# Changing an antibody Fv against UPF0225 protein E2I14_16750

Our target was UPF0225 protein E2I14_16750, or possibly one domain of it: MAKSNQALDCPCGTGKKFEQCCGVYLSGQELAPNALALMRSRYTAYVMEDQAYLQKTWHASTRPAVQLDQQESCKWLGLTIVAQQQDAQHGTVEFIAKYKVNGRAQRLHEKSNFVLEDGAWLYVDGVFPDQ

Our starting binder was this antibody Fv, with a heavy and a light chain: VH: DVQLQESGPSLVKPSQTLSLTCSVTGDSITSRSWSWIRKFPGNRLEYMGFVSQGGGTAYNPSLKSRISITRDTSKNQYYLDLNSVTTEDTATYYCANKRVNYWGQGTLVTVSA VL: DIVLTQSPATLSVTPGNSVSLSCRASQSVDLMLHWYQQKSHESPRLLIKYFFIKMSGIPSRFSGSGSGTDFTLSINSVETEDFGMYFCQQSEDDIKTFGGGTKLEIK

Computed backbone of the complex, before any changes:
């Protein structure tokens, strides 16, 4: 088994290092430049339980008012992008996120809507094709 | 904002049970998981364990059967019981949430004959 | 268990100079490495989460970097308020572990 000072790959699955991928957005160094980047960064925020980032990137009209969910037994297993479309002010991203809760595999299949407001992409809502 | 405050004895005799209370304000104790952490003389920190949002517990193996973390939702408090203490259990005890981003003020407990 | 080894144990510095504090994990902790500061008579304070993300209100002179097992906290131009204990902590496991700490003190 080789242990090394290897780069930390971003959980979102782009193959880039976290610091040079979603970490740039989670740290606040840059805003996500498009809906796909925002969606990937929000997935990474779920993996890392970064509730502040999730709240900040949620459109106010749909943002949950309740306290952050404690996902203590949830382990995220991966993200697959199914489709995406975007114009200057709106975007959609369809994805599948796999996760495990209490040892049971689950999947989230969502087609998410995003808008650009005041220079920032924001998550609005989504539909769930499997439901 | 969430605030945590430890209370309990500052002196416990060897072989007795150390019992501490954490009072939580600004949040319901059933909305999060809560932990106990201690800091020994010499500045070593030890994560002792937690009670989950659903009521289950997990404990540091070094403490094994000596530790119990419980809660009382009606008082919005959770508790530490550490059995059969020795002088090596002398430490400052902190309550904290499971993620360790909220800390109590800490309470020094000395175990001495 | 994941063991976090911090070095040096004590770091003496003249204010205005820069320092680096090391935390090495016995196995990969992925992104789940965090840094805490504890000043005398205070509770620990989370400075940096996920090895490089500074918490709100943390001065720009603090930064973090890492590579899964080898993590560094850097303080550029140390100020007198920075003296105290620094701990790394892993959250890869449900039972967290802390490094042994580095004491940052005035030279």
């Amino acid at each position: 088994m080789a242990k090394s000072n290897q780069a930390l790959d971003c959980p979102c699955g782009t193959g880039k290092k976290f610091e040079q991928c979603c970490g740039v957005y989670l740290s606040g160094q840059e805003l996500a430049p498009n809906a796909l980047a925002l969606m990937r960064s929000r997935y990474t925020a779920y993996v890392m339980e970064d509730q502040a980032y999730l709240q900040k990137t949620w459109h106010a009209s749909t943002r949950p008012a309740v306290q952050l969910d404690q996902q203590e037994s949830c382990k995220w297993l991966g993200l697959t992008i199914v489709a995406q479309q975007q114009d200057a002010q709106h975007g959609t991203v369809e994805f599948i996120a796999k996760y495990k809760v209490n040892g049971r595999a689950q999947r989230l299949h969502e087609k998410s809507n995003f808008v650009l407001e005041d220079g920032a992409w924001l998550y609005v809502d989504g539909v769930f094709p499997d439901q | 904002d969430v605030q945590l405050q430890e209370s309990g004895p500052s002196l416990v005799k060897p072989s007795q049970t150390l019992s501490l209370t954490c009072s939580v304000t600004g949040d319901s104790i059933t909305s999060r998981s809560w932990s106990w952490i201690r800091k020994f003389p010499g500045n070593r920190l030890e994560y002792m364990g937690f009670v989950s949002q659903g009521g289950g517990t997990a404990y540091n193996p070094s403490l094994k059967s000596r530790i119990s973390i419980t809660r009382d939702t009606s008082k919005n408090q959770y508790y530490l019981d550490l059995n059969s203490v020795t002088t090596e259990d002398t430490a400052t005890y902190y309550c904290a949430n499971k993620r360790v981003n909220y800390w109590g003020q800490g309470t020094l407990v000395t175990v001495s004959a | 268990d994941i063991v976090l080894t911090q070095s040096p144990a004590t770091l003496s510095v003249t204010p205005g100079n820069s320092v680096s504090l090391s935390c090495r994990a016995s196995q990969s902790v992925d992104l789940m490495l965090h840094w805490y500061q504890q000043k005398s008579h205070e509770s620990p304070r989370l400075l940096i989460k996920y090895f490089f993300i500074k918490m709100s209100g943390i001065p720009s002179r603090f930064s973090g970097s890492g590579s899964g097992t080898d993590f560094t906290l850097s303080i550029n131009s140390v100020e007198t308020e920075d003296f105290g204990m620094y701990f790394c902590q892993q959250s890869e496991d449900d039972i967290k572990t802390f490094g042994g700490g580095t004491k940052l003190e005035i030279k």

The site combined target loops around Leu8, Phe18 and Glu49, helical positions such as Leu26 and Met48, and a loop running from Val66 to Ser73. At the start, the light chain covered Leu8, Phe18, Leu26 and Met48, while the heavy chain reached Glu49, Gln51 and Glu72. Numbering ran sequentially along each chain, without an antibody scheme.

Every structure and every verdict on binding was computed, not measured. A script made each change on the best design so far, which I'll call the incumbent.

## Light Ile53 to Ala

We began in light CDR2, where Ile53 rested against the target's Phe18, Leu26 and Ser27. What the Ala variant did to predicted binding was reduce it. No reliable pose emerged, so I can only infer that a methyl group was too small to cover this largely hydrophobic patch. Ile53 stayed.

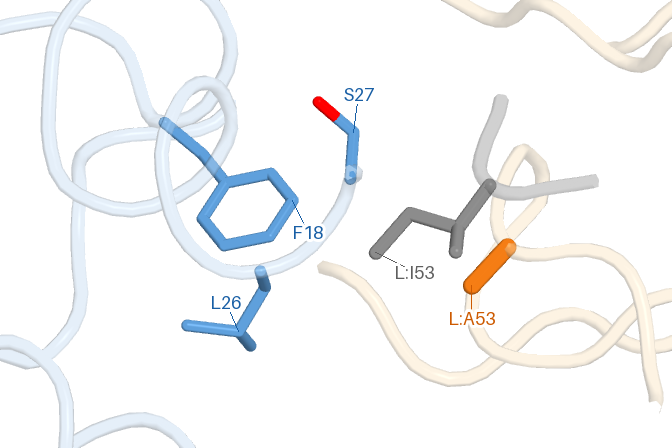
Light Ile53 to Ala beside the target's Phe18, Leu26 and Ser27, with the old side chain gray, the new one orange and target residues blue. Throughout, dashed lines are the polar contacts of just the one model drawn; the text counts only contacts that most of the models share.

## Light Phe51 to Trp

In the same loop, Phe51 lay against the target's Leu8 and Glu19. Swapping in Trp left a weaker predicted binder. The model could not place this design with confidence either. Perhaps the larger double ring did not fit where the phenyl ring had sat. We kept Phe51.

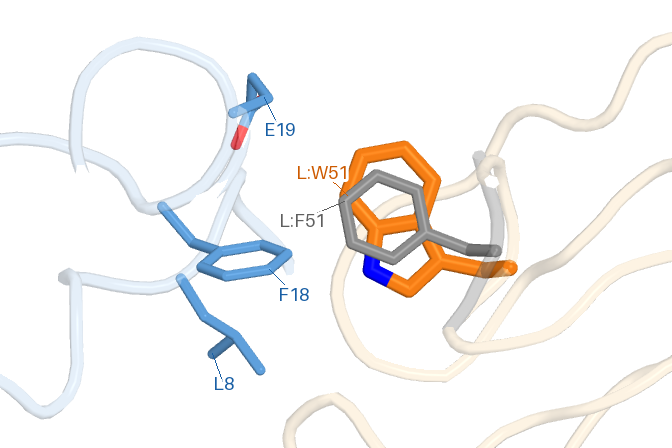
Light Phe51 to Trp, with the target's Leu8, Phe18 and Glu19.

## Heavy Arg32 to Leu

Arg32, in heavy CDR1, had no consistent contact with the target. With Leu there, the binder was predicted to grip less well. Its pose was uncertain, and the contacts offered no explanation. The starting design remained the incumbent.

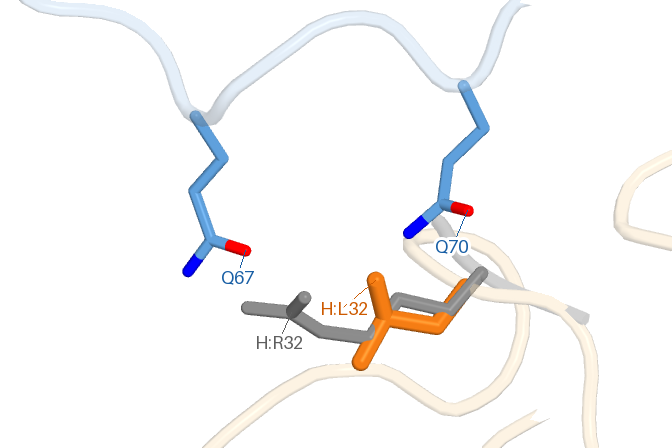
Heavy Arg32 to Leu, with the variant laid onto the earlier design's pose and the target's Gln67 and Gln70 drawn.

## Heavy Ser52 to Phe

Ser52, in heavy CDR2, only grazed the target's Glu72. The bottom line on Phe was greatly improved predicted binding.

The ring lay along the target's Gln71, Glu72 and Ser73. Elsewhere, heavy Gln53 gained a hydrogen bond to the backbone of target Asp69, and salt bridges formed from heavy Lys98 to Glu49 and from heavy Arg99 to Asp69. Even polar residues offer backbone and methylene surface to a ring, and covering it probably helped seat the whole heavy chain. This design became the incumbent.

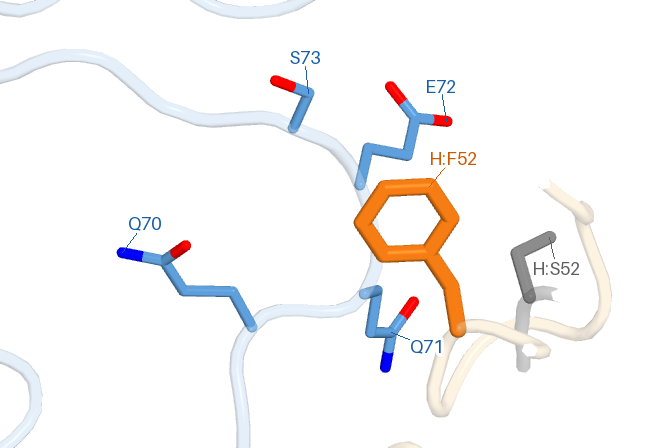
Heavy Ser52 to Phe, with the target's Gln70, Gln71, Glu72 and Ser73.

## Light Phe51 to Gly

Next we returned to light Phe51, the ring against the target's Leu8 and Glu19. The modelled complex suggested that Gly loosened binding greatly. There was no trustworthy pose to inspect, but Gly removes the side chain and frees the backbone, so lost packing and a floppier loop were both plausible. The incumbent stood.

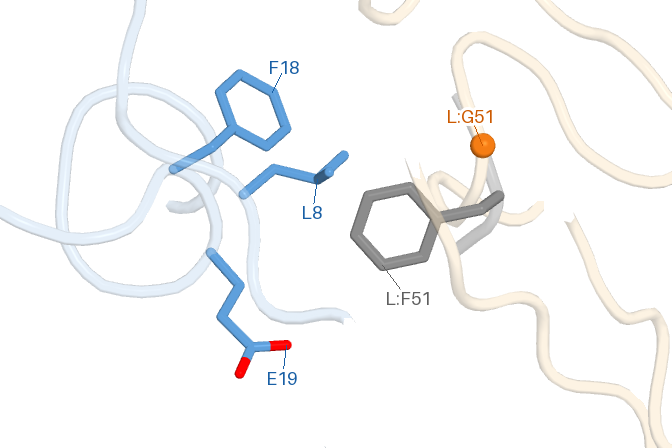
Light Phe51 to Gly, with the target's Leu8, Phe18 and Glu19.

## Heavy Ser31 to Thr

Ser31, in heavy CDR1, merely brushed the target from Val66 through Asp69. What Thr did to computed binding was improve it.

Thr31 packed against the target's Val66 and Leu68, and its backbone hydrogen-bonded to that of Asp69. Heavy Gly54 gained a similar backbone pairing with target Gln71. Meanwhile, heavy Gln53 lost its bond to the Asp69 backbone, and heavy Arg99 stopped packing on target Gln51. The added methyl likely suited its hydrophobic neighbours and helped align the backbones. We carried Thr31 forward.

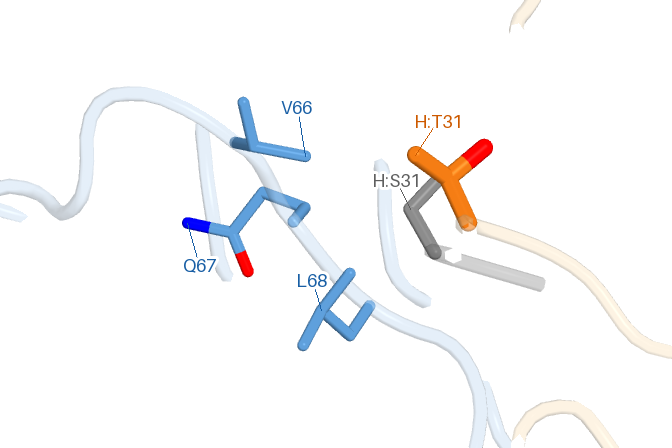
Heavy Ser31 to Thr, with the target's Val66, Gln67 and Leu68.

## Light Leu31 to Ile

Over in light CDR1, Leu31 touched the target's Leu8, Pro11, Phe18 and Met48. Swapping in Ile gave a stronger predicted binder.

Ile31 kept Leu8, Pro11 and Phe18 but gave up Met48, so the contacts alone did not explain the gain. Branching nearer the backbone may have fitted this hydrophobic cluster better. Ile31 joined heavy Thr31 and Phe52 in the incumbent.

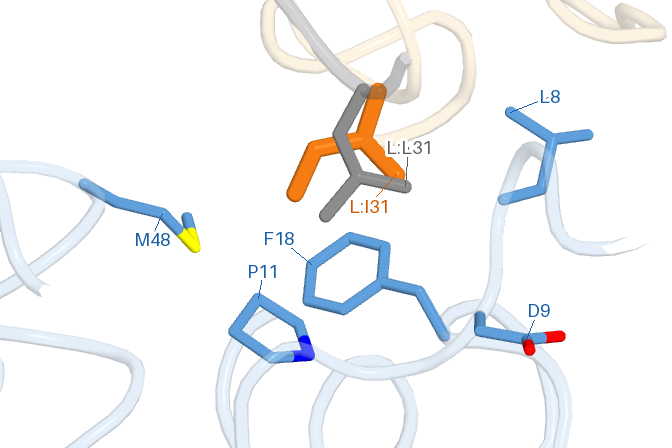
Light Leu31 to Ile, with the target's Leu8, Asp9, Pro11, Phe18 and Met48.

## Heavy Arg99 to Lys

Arg99, in heavy CDR3, lay against the target's Glu49 and formed salt bridges with it and Asp69. With Lys, the binder was expected to grip about the same.

Lys99 still packed on Glu49 and hydrogen-bonded to its backbone, but the salt bridges were gone. Apparently those particular pairings were dispensable, at least with a long, positive side chain still near this acidic surface. We retained Arg99.

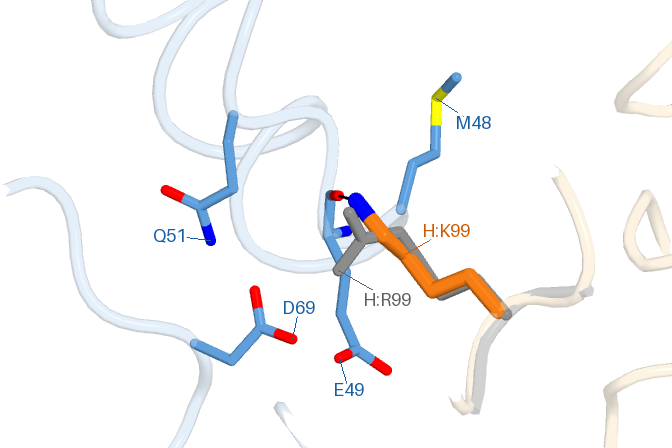
Heavy Arg99 to Lys, with the target's Met48, Glu49, Gln51 and Asp69.

## Heavy Gly54 to Asp

Gly54, in heavy CDR2, shared a backbone hydrogen bond with the target's Gln71. The bottom line on Asp was much poorer predicted binding.

Asp54 found no stable contact, and heavy Gln53 lost its packing on Gln71 too. Glycine allows backbone angles that other residues resist, and the turn may have needed them. A negative charge near an acidic target loop could also have hurt. Gly54 stayed.

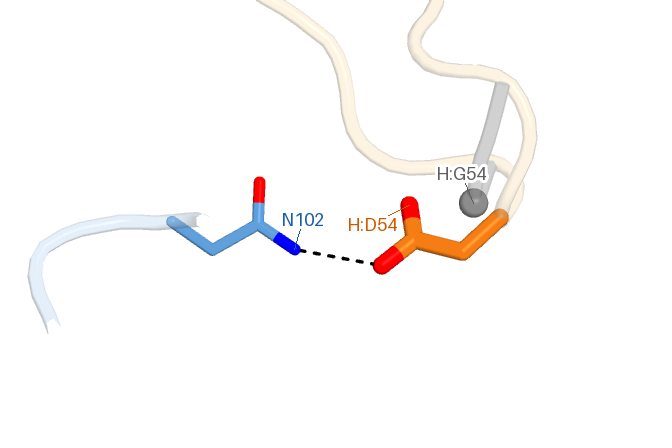
Heavy Gly54 to Asp, with the old binder laid onto the new pose and the target's Asn102 drawn.

## Light Ile53 to Phe

We came back to light Ile53, on the target's Phe18, Leu26 and Ser27. The modelled complex suggested that Phe loosened binding sharply.

The ring kept Leu26 and Ser27 but missed Phe18. Across the interface, heavy Gly54 lost its backbone bond with target Gln71, while heavy Gln53 regained its bond to the Asp69 backbone. With Ala also disfavored, I inferred that this patch called for a medium-sized, branched shape, and that the ring shifted the binder. We held on to Ile53.

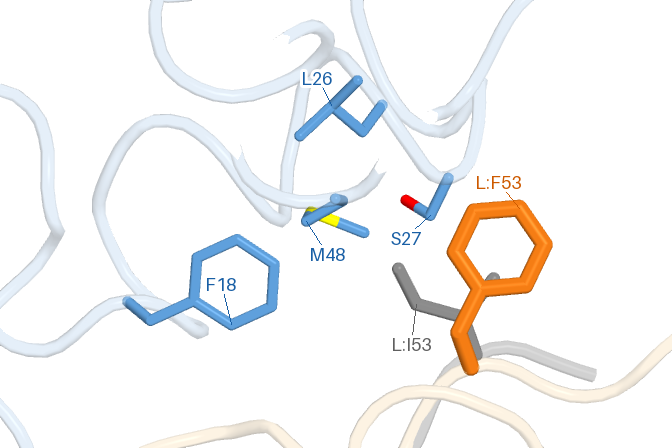
Light Ile53 to Phe, with the target's Phe18, Leu26, Ser27 and Met48.

## Light Phe51 to Met

Here light Phe51, against the target's Leu8 and Glu19, became Met. What this did to predicted binding was reduce it.

Met51 only skimmed the target's Phe18 and Glu19, and heavy Gln53 no longer packed on Gln71. Trp, Gly and Met had all fallen short, suggesting that both the size and the flat shape of Phe mattered. The incumbent was unchanged.

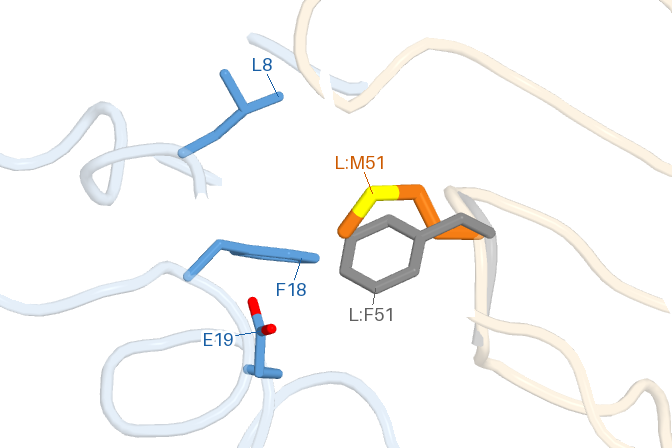
Light Phe51 to Met, with the target's Leu8, Phe18 and Glu19.

## Light Asp30 to Tyr

Asp30, in light CDR1, hydrogen-bonded to the backbone of the target's Leu8. Swapping in Tyr left an about equally good predicted binder.

Tyr30 spread over the target's Leu8, Asp9 and Pro11 and bonded to the Asp9 backbone instead. The extra packing brought no clear benefit, perhaps because it only offset giving up the original bond. We stayed with Asp30.

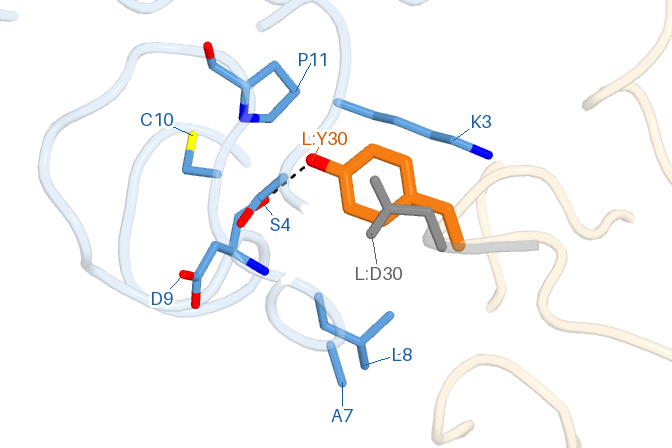
Light Asp30 to Tyr, with the target's Lys3, Ser4 and Ala7 through Pro11.

## Heavy Ser33 to Glu

In the incumbent, the backbone of Ser33, in heavy CDR1, hydrogen-bonded to the target's Asp69. With Glu, the binder was predicted to grip far worse.

The bond survived, and Glu33 packed on Asp69 and Gln70, but it brought its negative charge close to that of Asp69. Heavy Gln53 also lost its packing there. Repulsion most likely outweighed the added contact, and Ser33 remained.

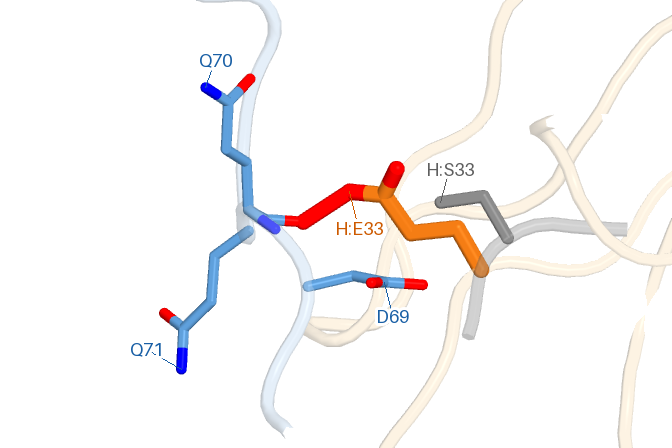
Heavy Ser33 to Glu, with the target's Asp69, Gln70 and Gln71.

## Light Tyr50 to Leu

Tyr50, in light CDR2, packed on the target's Met48 and hydrogen-bonded to its backbone. The bottom line on Leu was poorer computed binding.

Leu50 touched Phe18 and Met48, and light Met32 now reached Met48 as well. But Leu has no hydroxyl, and the new hydrophobic contacts apparently could not replace the ring and its hydrogen bond. We kept Tyr50.

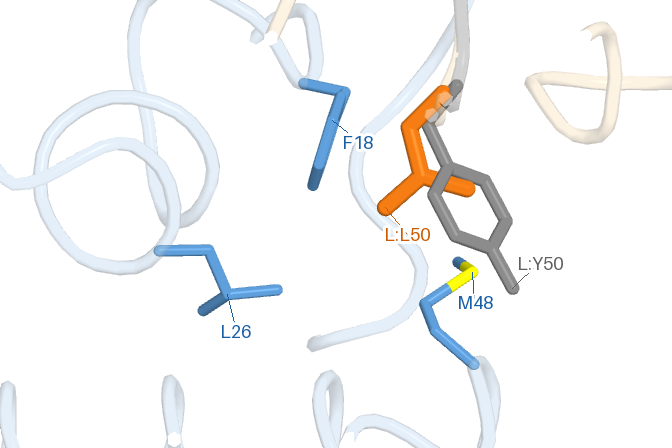
Light Tyr50 to Leu, with the target's Phe18, Leu26 and Met48.

## What this target asked of a binder

The best design carried heavy Ser31 to Thr, heavy Ser52 to Phe and light Leu31 to Ile. It was predicted to bind far better than the start, with a confidently modelled interface.

Its sequence was: VH: DVQLQESGPSLVKPSQTLSLTCSVTGDSITTRSWSWIRKFPGNRLEYMGFVFQGGGTAYNPSLKSRISITRDTSKNQYYLDLNSVTTEDTATYYCANKRVNYWGQGTLVTVSA VL: DIVLTQSPATLSVTPGNSVSLSCRASQSVDIMLHWYQQKSHESPRLLIKYFFIKMSGIPSRFSGSGSGTDFTLSINSVETEDFGMYFCQQSEDDIKTFGGGTKLEIK

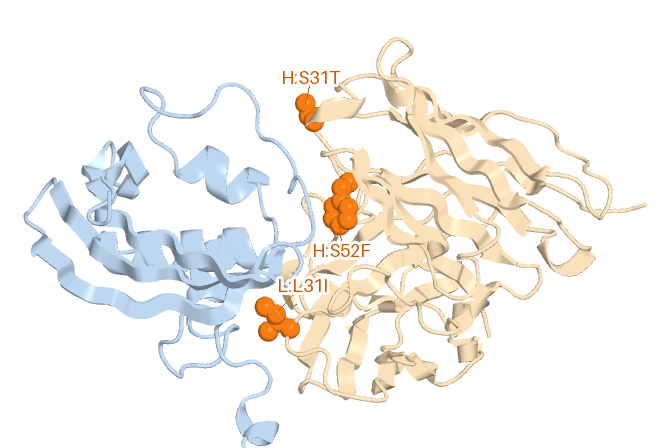
The whole final complex, with the target pale blue, the binder pale orange and side chains differing from the start as orange spheres.

On the light chain, the predictions favored closely fitted hydrophobic side chains: Ile31 on the target's Leu8, Pro11 and Phe18, Phe51 on Leu8 and Glu19, and Ile53 on Phe18, Leu26 and Ser27. They preferred Tyr50, which could both pack and hydrogen-bond at Met48. Light position 30 accepted Asp or Tyr. Light Phe52 on target Phe18 and light Lys49 paired with target Asp50 also contributed contacts, but were never varied.

On the heavy chain, they favored following the target's Val66 to Ser73 loop, with a small branched Thr31, an aromatic Phe52, and backbone hydrogen bonds from Thr31, Ser33 and Gly54. Positive residues faced target Glu49, with Arg or Lys serving at heavy 99.

They argued against acidic residues at heavy 33 and 54, Leu at heavy 32 or light 50, and shrinking or enlarging light 51 and 53. Throughout, fit and compatible charge appeared to matter more than simply touching more of the target.